Side-chain swaps in a nanobody against a bacterial ABM domain-containing protein

The target is a bacterial ABM domain-containing protein: MNTPAKPLALIAVLKASPGNESALKEALLALVEPTRSEPGNIEYTLFEVRDEHGTFYMRECFKDQAALDAHVATPHYQQFAAASGEWFAEAPRLIFLDQVSN

The starting nanobody, numbered sequentially along its chain, is: QVQLVESGGGSVQAGGSLRLSCAASGYTDRLQYVGWFRQAPGKEREGVAALRRSDGSTYYADSVKGRFTVSLDNAKNTVYLQMNSLKPEDTALYYCAAIWYEIDGPLGSRYFLYWGQGTQVTVSA

Modelled complex:
Amino acid sequence: MNTPAKPLALIAVLKASPGNESALKEALLALVEPTRSEPGNIEYTLFEVRDEHGTFYMRECFKDQAALDAHVATPHYQQFAAASGEWFAEAPRLIFLDQVSN
Amino acid sequence: QVQLVESGGGSVQAGGSLRLSCAASGYTDRLQYVGWFRQAPGKEREGVAALRRSDGSTYYADSVKGRFTVSLDNAKNTVYLQMNSLKPEDTALYYCAAIWYEIDGPLGSRYFLYWGQGTQVTVSA
């Protein structure tokens, strides 16, 4: 067995523009099961911020860079990305993380 | 899908200039950062220049400040890298990259999701 590539952990922070909170939530929920079915996905979990309606965090982990590239190439990601201008006033934030605990 | 295609690479003598182009297609009006990265043989890919689309902010590696200029033509969906006063140390495969998210490290290659295939720049002494 080769030494595994380090997993890519990331959090996406997605805030709906006013009036698009439910549409964004539905679109993000629709990504969850298809993404979890990708061979390289380790985690894909959607959260809504308790005190900030319409603000979501997607906690994500992929096996390596190739797995993330494959995710970006999927139809489900492409459909979401192509429609994203309908839900956001500003670009969502993507935060890449280094795992420091086991 | 976003696709990025680089062009404009070639060979020049030290002190010369080149202009790289990166044609973007797909849902390009949502791209937030566009940038240029390079990889020399045996080295890791490093950030060269990036541009934040929403406010036009530019970011440069210290090694290229004052010599390279990144720009974006929104009407043509094309990112440029003007490279002046080229040095042999600038020899590398140059990649265009983009992302539609806000990111904290616009010169960090791991933060970008869309990549071109690269164009070679060779600077001889």
């Amino acid at each position: 067995m080769n030494t595994p590539a380090k997993p890519l952990a990331l959090i996406a922070v997605l805030k709906a523009s006013p009036g698009n909170e439910s549409a964004l939530k539905e679109a993000l929920l629709a990504l969850v099961e298809p993404t979890r079915s990708e061979p390289g996905n380790i985690e894909y979990t959607l959260f809504e911020v308790r005190d900030e309606h319409g603000t979501f965090y997607m906690r994500e982990c992929f096996k390596d860079q190739a797995a993330l590239d494959a995710h970006v190439a999927t139809p489900h990601y492409q459909q979401f990305a192509a429609a994203s201008g309908e839900w956001f006033a500003e670009a969502p934030r993507l935060i890449f993380l280094d795992q420091v605990s086991n | 899908q976003v696709q990025l295609v680089e062009s404009g690479g070639g060979s020049v003598q030290a002190g010369g200039s080149l202009r790289l182009s990166c044609a973007a297609s797909g849902y390009t009006d949502r791209l937030q950062y566009v940038g240029w990265f390079r990889q020399a043989p045996g080295k890791e890919r490093e950030g060269v220049a990036a541009l934040r689309r929403s406010d036009g902010s530019t970011y440069y590696a210290d090694s290229v400040k004052g010599r390279f200029t990144v720009s974006l033509d929104n009407a043509k969906n094309t990112v440029y890298l003007q490279m002046n006063s080229l040095k042999p140390e600038d020899t590398a495969l140059y990649y265009c990259a983009a992302i539609w998210y806000e990111i904290d490290g616009p010169l960090g290659s791991r933060y970008f999701l869309y990549w071109g295939q690269g164009t070679q720049v060779t600077v001889s002494a």

The structures and effects described here are computed predictions, plausible but untested by experiment.

The first design swaps the nanobody's tyrosine 27 to arginine, tryptophan 100 to lysine, tyrosine 101 to asparagine and aspartate 104 to arginine. Predicted binding is much weaker, with no reliable placement on the target. Originally, Tyr27 in the CDR1 loop hydrogen-bonds to target Gln78. In CDR3, Trp100 hydrogen-bonds to target Tyr77 and nestles against Phe80, Ala81, Ser84, Phe88 and Pro92, Tyr101 lies along target residues 92 to 94, and Asp104 forms a salt bridge with target Arg93. Lost aromatic packing and charge repulsion may both contribute.

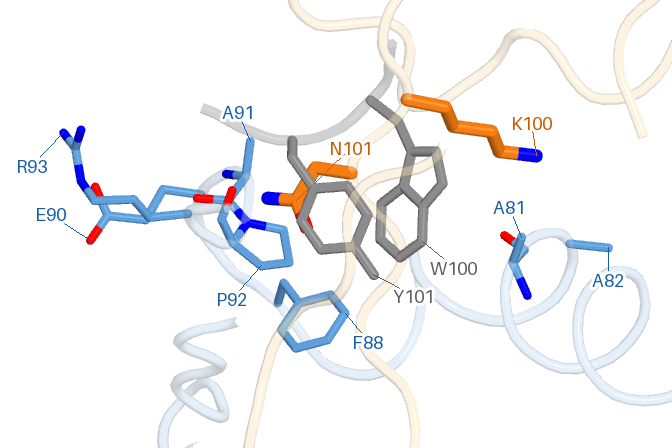
Tryptophan 100 to lysine and tyrosine 101 to asparagine, overlaid on the earlier pose near target Phe88, Pro92 and Arg93, with old side chains gray, new ones orange and target residues blue. The close-ups each come from a single predicted structure, whose polar contacts are dashed; the discussion ignores those that don't recur across predictions.

Swapping arginine 30 to serine in CDR1 is predicted to weaken binding. Arginine hydrogen-bonds to the backbone of target Ala82 and rests against Ser84 and Gly85. Serine manages only a hydrogen bond to Ser84, suggesting that this helix suits a longer side chain.

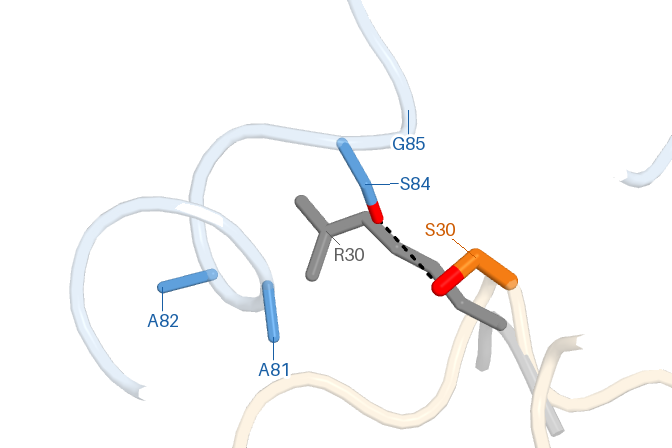
Arginine 30 to serine beside target Ala82, Ser84 and Gly85.

Changing arginine 110 to glutamate in CDR3 leaves predicted binding about level, so the starting design remains the running best. Both side chains only graze target Gln65 and Phe96, which may explain why charge reversal matters little. Elsewhere, binder Arg30 loses touch with target Gly85.

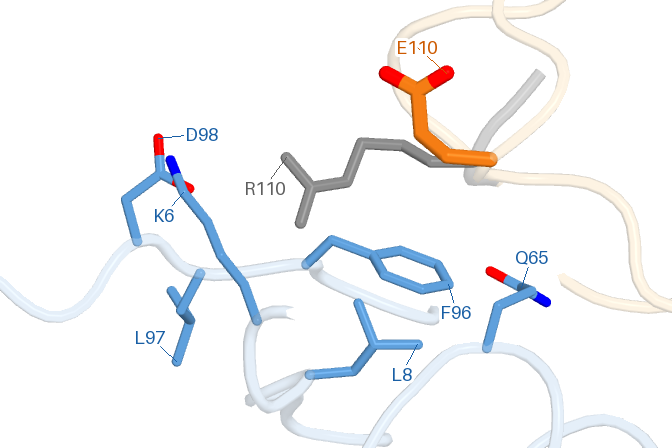
Arginine 110 to glutamate near target Gln65, Phe96 and Asp98.

The swap of arginine 110 to valine is predicted to diminish binding sharply, and the model cannot settle on a pose. Arginine's faint contacts do not explain this, although the position may prefer a polar group.

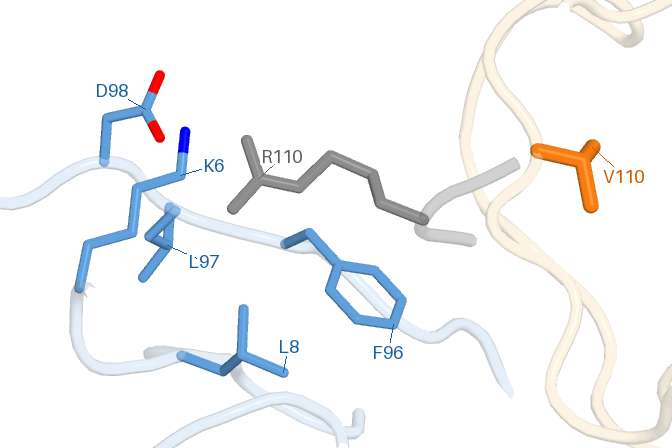
Arginine 110 to valine, overlaid on the earlier pose near target Leu8, Phe96 and Asp98.

With tyrosine 111 changed to leucine, predicted binding is far weaker. The tyrosine leans on Phe96 in a target strand, whereas the leucine design has no dependable pose. That lost contact alone does not establish a need for a ring.

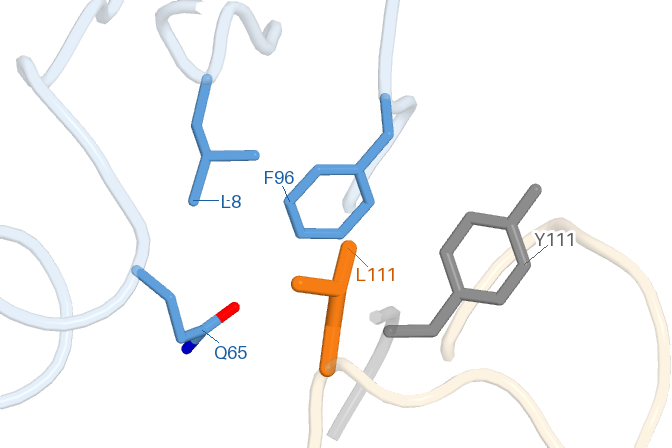
Tyrosine 111 to leucine near target Leu8, Gln65 and Phe96.

Pairing tryptophan 100 to isoleucine with arginine 110 to glutamine is computed to be roughly neutral, and neither is kept. Isoleucine merely brushes the patch that tryptophan covers and cannot hydrogen-bond to target Tyr77, while glutamine stays peripheral. Binder Tyr114 gains a hydrogen bond to Tyr77, perhaps compensating.

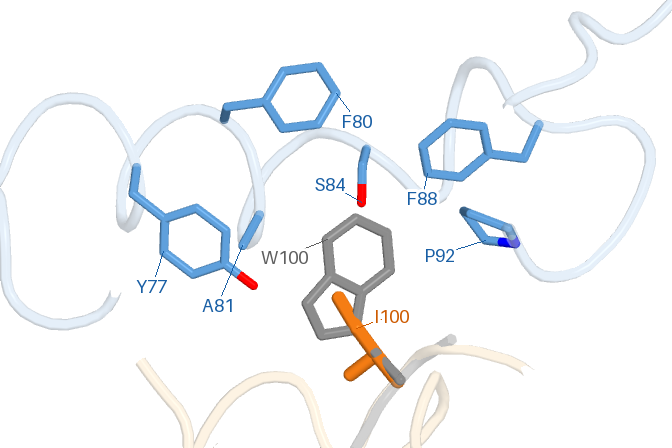
Tryptophan 100 to isoleucine among target Tyr77, Phe80, Phe88 and Pro92.

The next design combines tyrosine 111 to serine with leucine 113 to phenylalanine and is far inferior by the score. Leu113 originally sits against Leu68 and Val72 on a target helix, and Tyr111 against target Phe96. No credible complex emerges, and neither swap can be blamed separately.

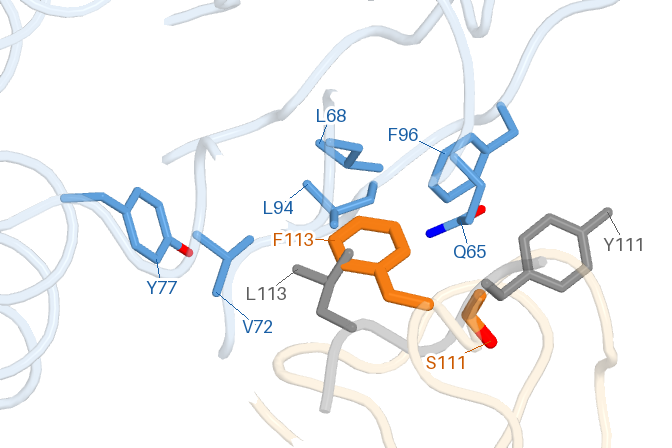
Tyrosine 111 to serine and leucine 113 to phenylalanine near target Leu68, Val72 and Phe96.

Together, arginine 30 to alanine and tyrosine 101 to alanine are predicted to weaken binding, leaving the pose uncertain. A methyl group offers neither arginine's hydrogen bond to the target helix nor tyrosine's broad face against target Pro92 and Leu94, so either loss could matter.

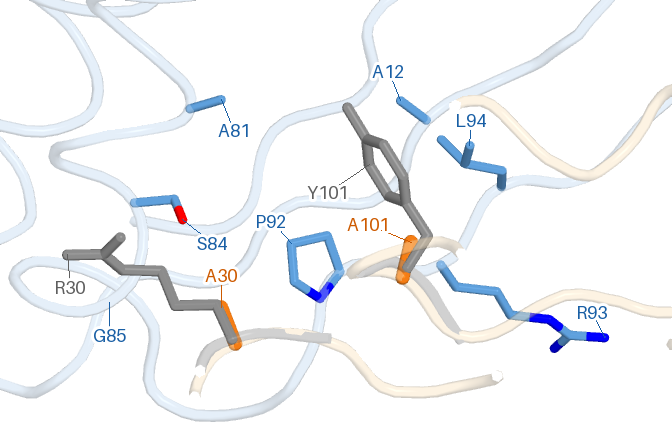
Arginine 30 and tyrosine 101, each swapped to alanine, near target Ser84, Pro92 and Leu94.

Swapping isoleucine 99 to valine, glutamate 102 to tyrosine, aspartate 104 to glutamine and tyrosine 111 to isoleucine is computed to be highly unfavorable. Ile99 only skims target Leu94, but Glu102 pairs its backbone with target Pro92 and Leu94, much as neighboring strands do. Tyrosine could in principle keep those bonds, and without a trustworthy pose the cause remains unresolved.

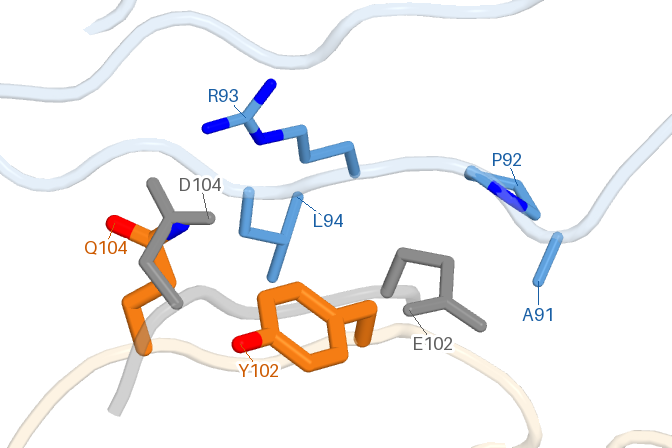
Glutamate 102 to tyrosine and aspartate 104 to glutamine beside target Pro92, Arg93 and Leu94.

Another design takes arginine 30 to tyrosine, tyrosine 101 to glycine, glutamate 102 to aspartate and tyrosine 111 to glutamate. It is much inferior by the score and has no convincing placement. Glycine removes the ring against target Pro92 and Leu94 and may loosen the adjacent backbone pairing, but no swap is isolated.

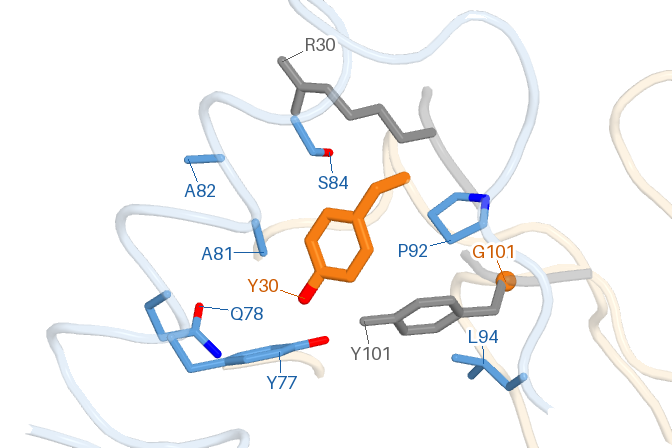
Arginine 30 to tyrosine and tyrosine 101 to glycine near target Ala82, Ser84, Pro92 and Leu94.

On its own, tyrosine 101 to arginine is predicted to diminish binding greatly, again without a reliable pose. The largely nonpolar surface of target Pro92 and Leu94 probably suits a ring better than a flexible, charged chain.

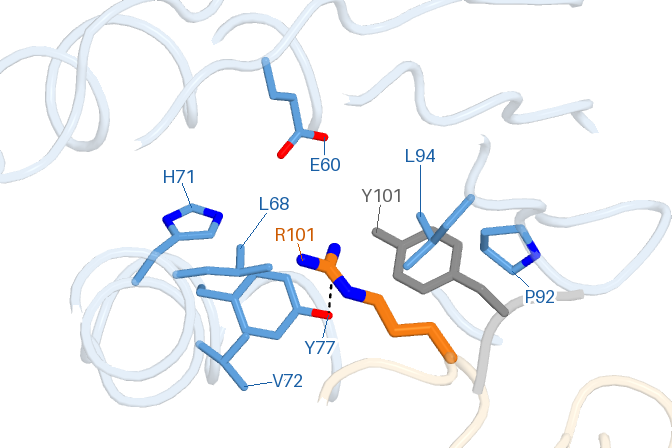
Tyrosine 101 to arginine near target Tyr77, Pro92 and Leu94.

Changing aspartate 104 to serine makes little difference to predicted binding and is not retained. The salt bridge to target Arg93 disappears with nothing lasting in its place, so it seems dispensable in this design.

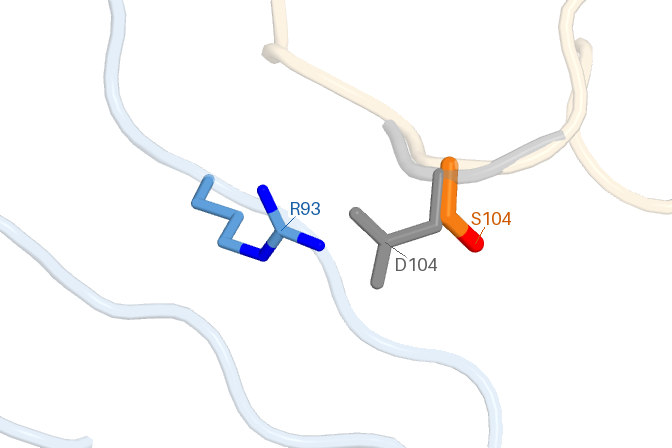
Aspartate 104 to serine near target Arg93.

Swapping glycine 108 to isoleucine is predicted to boost binding, and this design becomes the running best. Neither residue touches the target consistently, so contacts do not explain the gain. Isoleucine may restrict the flexibility of CDR3.

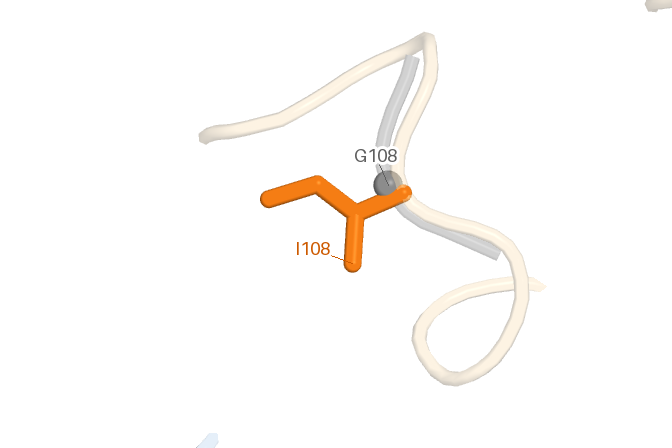
Glycine 108 to isoleucine, with no target residue close enough to draw.

On that background come tryptophan 100 to phenylalanine, isoleucine 103 to threonine, tyrosine 111 to glutamate and tyrosine 114 to histidine. Predicted binding is far weaker and the pose is undetermined. Phenylalanine lacks tryptophan's hydrogen-bond donor for target Tyr77, while threonine and histidine put more polar groups where the old residues skim target Leu94 and rest on Val72. Their separate effects are unknown.

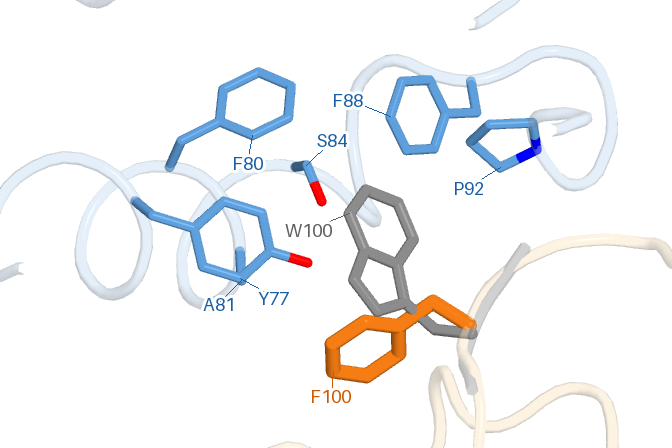
Tryptophan 100 to phenylalanine among target Tyr77, Phe80, Phe88 and Pro92.

Combining tyrosine 27 to leucine with tyrosine 111 to glutamate is predicted to strengthen binding, and both join Ile108 in the running best. Leucine keeps contact with target Ala81 but gives up Ala82. Glutamate still lies against target Phe96, so position 111 does not require a ring. Binder Tyr101 gains a hydrogen bond to target Tyr77, which may help, though the credit belongs to the pair.

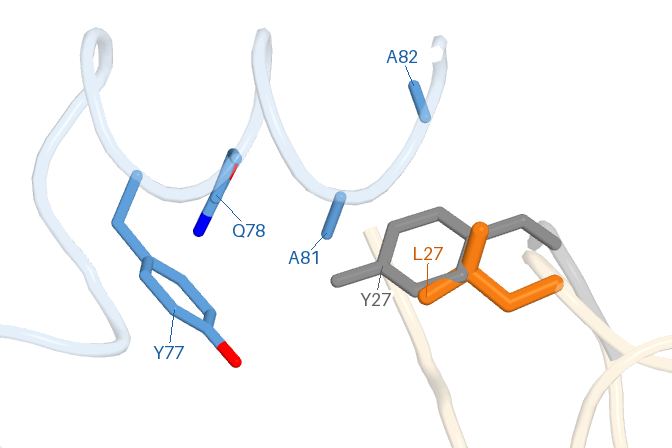
Tyrosine 27 to leucine beside target Gln78, Ala81 and Ala82.

Swapping leucine 27 to arginine and threefold-shorter contacts aside, the design also takes arginine 110 to asparagine, and the pair is computed to be strongly unfavorable. Arg27 hydrogen-bonds to the backbone of target Ala82 while binder Arg30 loses that bond, suggesting that the arginines compete. Asn110 remains at the fringe. Binder Gln32 also leaves target Ala91, and Tyr101 loses its bond to target Tyr77.

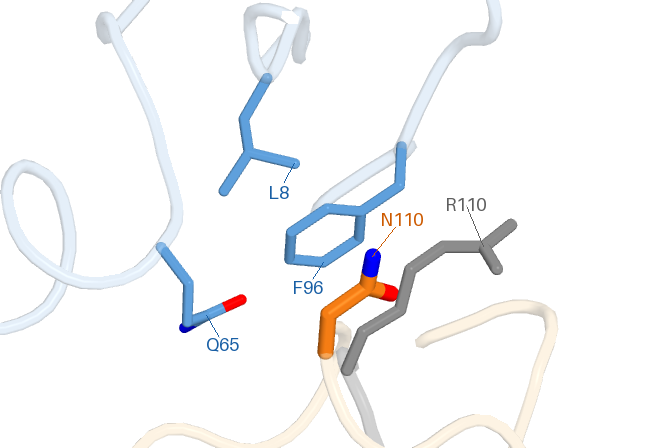
Arginine 110 to asparagine near target Leu8, Gln65 and Phe96.

A design with glutamine 32 to threonine, tyrosine 101 to phenylalanine, arginine 110 to threonine and leucine 113 to phenylalanine is superior by the score, and all these swaps enter the running best. Phe113 keeps target Leu68 and Val72 and extends to Tyr77 and Leu94, plausibly filling the nonpolar surface between helices and strand. Phe101 retains target Pro92 and Leu94 but loses Arg93 and the hydrogen bond to Tyr77, which now bonds to binder Tyr114. Thr110 settles against target Gln65, while Thr32 eases away from Ala91. The gain cannot be assigned to one swap.

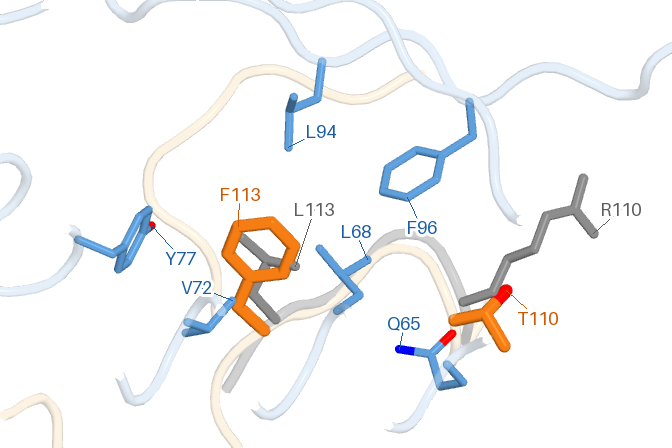
Leucine 113 to phenylalanine and arginine 110 to threonine near target Gln65, Leu68, Val72, Tyr77 and Leu94.

Changing aspartate 104 to glycine is predicted to weaken binding greatly and is discarded. The salt bridge to target Arg93 vanishes, the pose shifts, and binder Arg30 and Tyr114 lose their contact with target Gly85 and hydrogen bond to Tyr77, respectively. Since serine was tolerated earlier, glycine's flexibility may be responsible, or the bridge may matter more on this background.

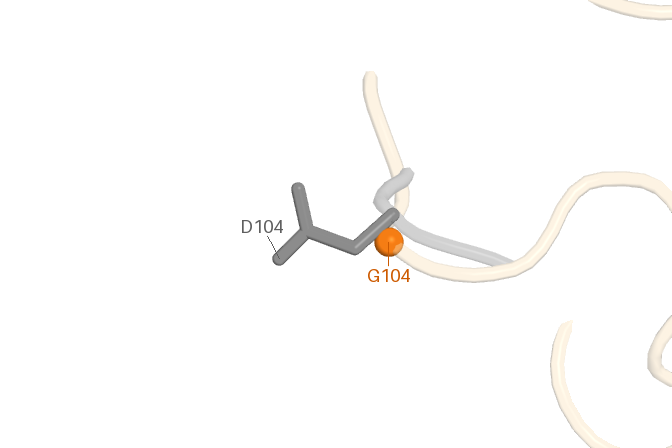
Aspartate 104 to glycine, with the old binder overlaid on the new pose and no target residue close enough to draw.

The best design overall carries Leu27, Thr32, Phe101, Ile108, Thr110, Glu111 and Phe113. Its interface is modelled with confidence, and its predicted binding is much stronger than at the start. Its sequence is: QVQLVESGGGSVQAGGSLRLSCAASGLTDRLTYVGWFRQAPGKEREGVAALRRSDGSTYYADSVKGRFTVSLDNAKNTVYLQMNSLKPEDTALYYCAAIWFEIDGPLISTEFFYWGQGTQVTVSA

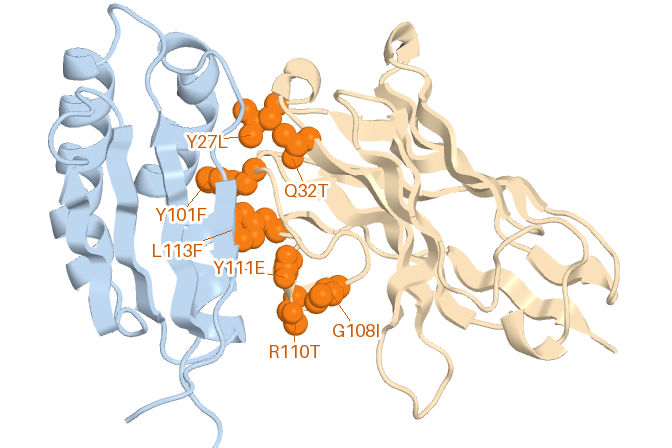
The whole final complex, with the target pale blue, the binder pale orange and side chains that differ from the start as orange spheres.

For this target, the predictions favor a CDR3 that spans helices and strand with aromatic side chains. Phe101 covers target Pro92 and Leu94, Phe113 reaches Leu68, Val72, Tyr77 and Leu94, and Trp100 and Tyr114 combine packing with hydrogen bonds to Tyr77, although position 100 tolerated isoleucine in one pairing. Glu102 supplies backbone pairing with the target strand. Outside CDR3, the long Arg30 holds the target helix from Ala81 to Gly85, with Leu27 alongside. The predictions also favor isoleucine at binder position 108 and accept aspartate or, in the starting design, serine at 104, several polar residues at 110, and tyrosine or glutamate at 111. They argue against serine at 30, arginine at 101, glycine at 104, valine at 110 and leucine at 111, and less certainly against a second arginine at 27.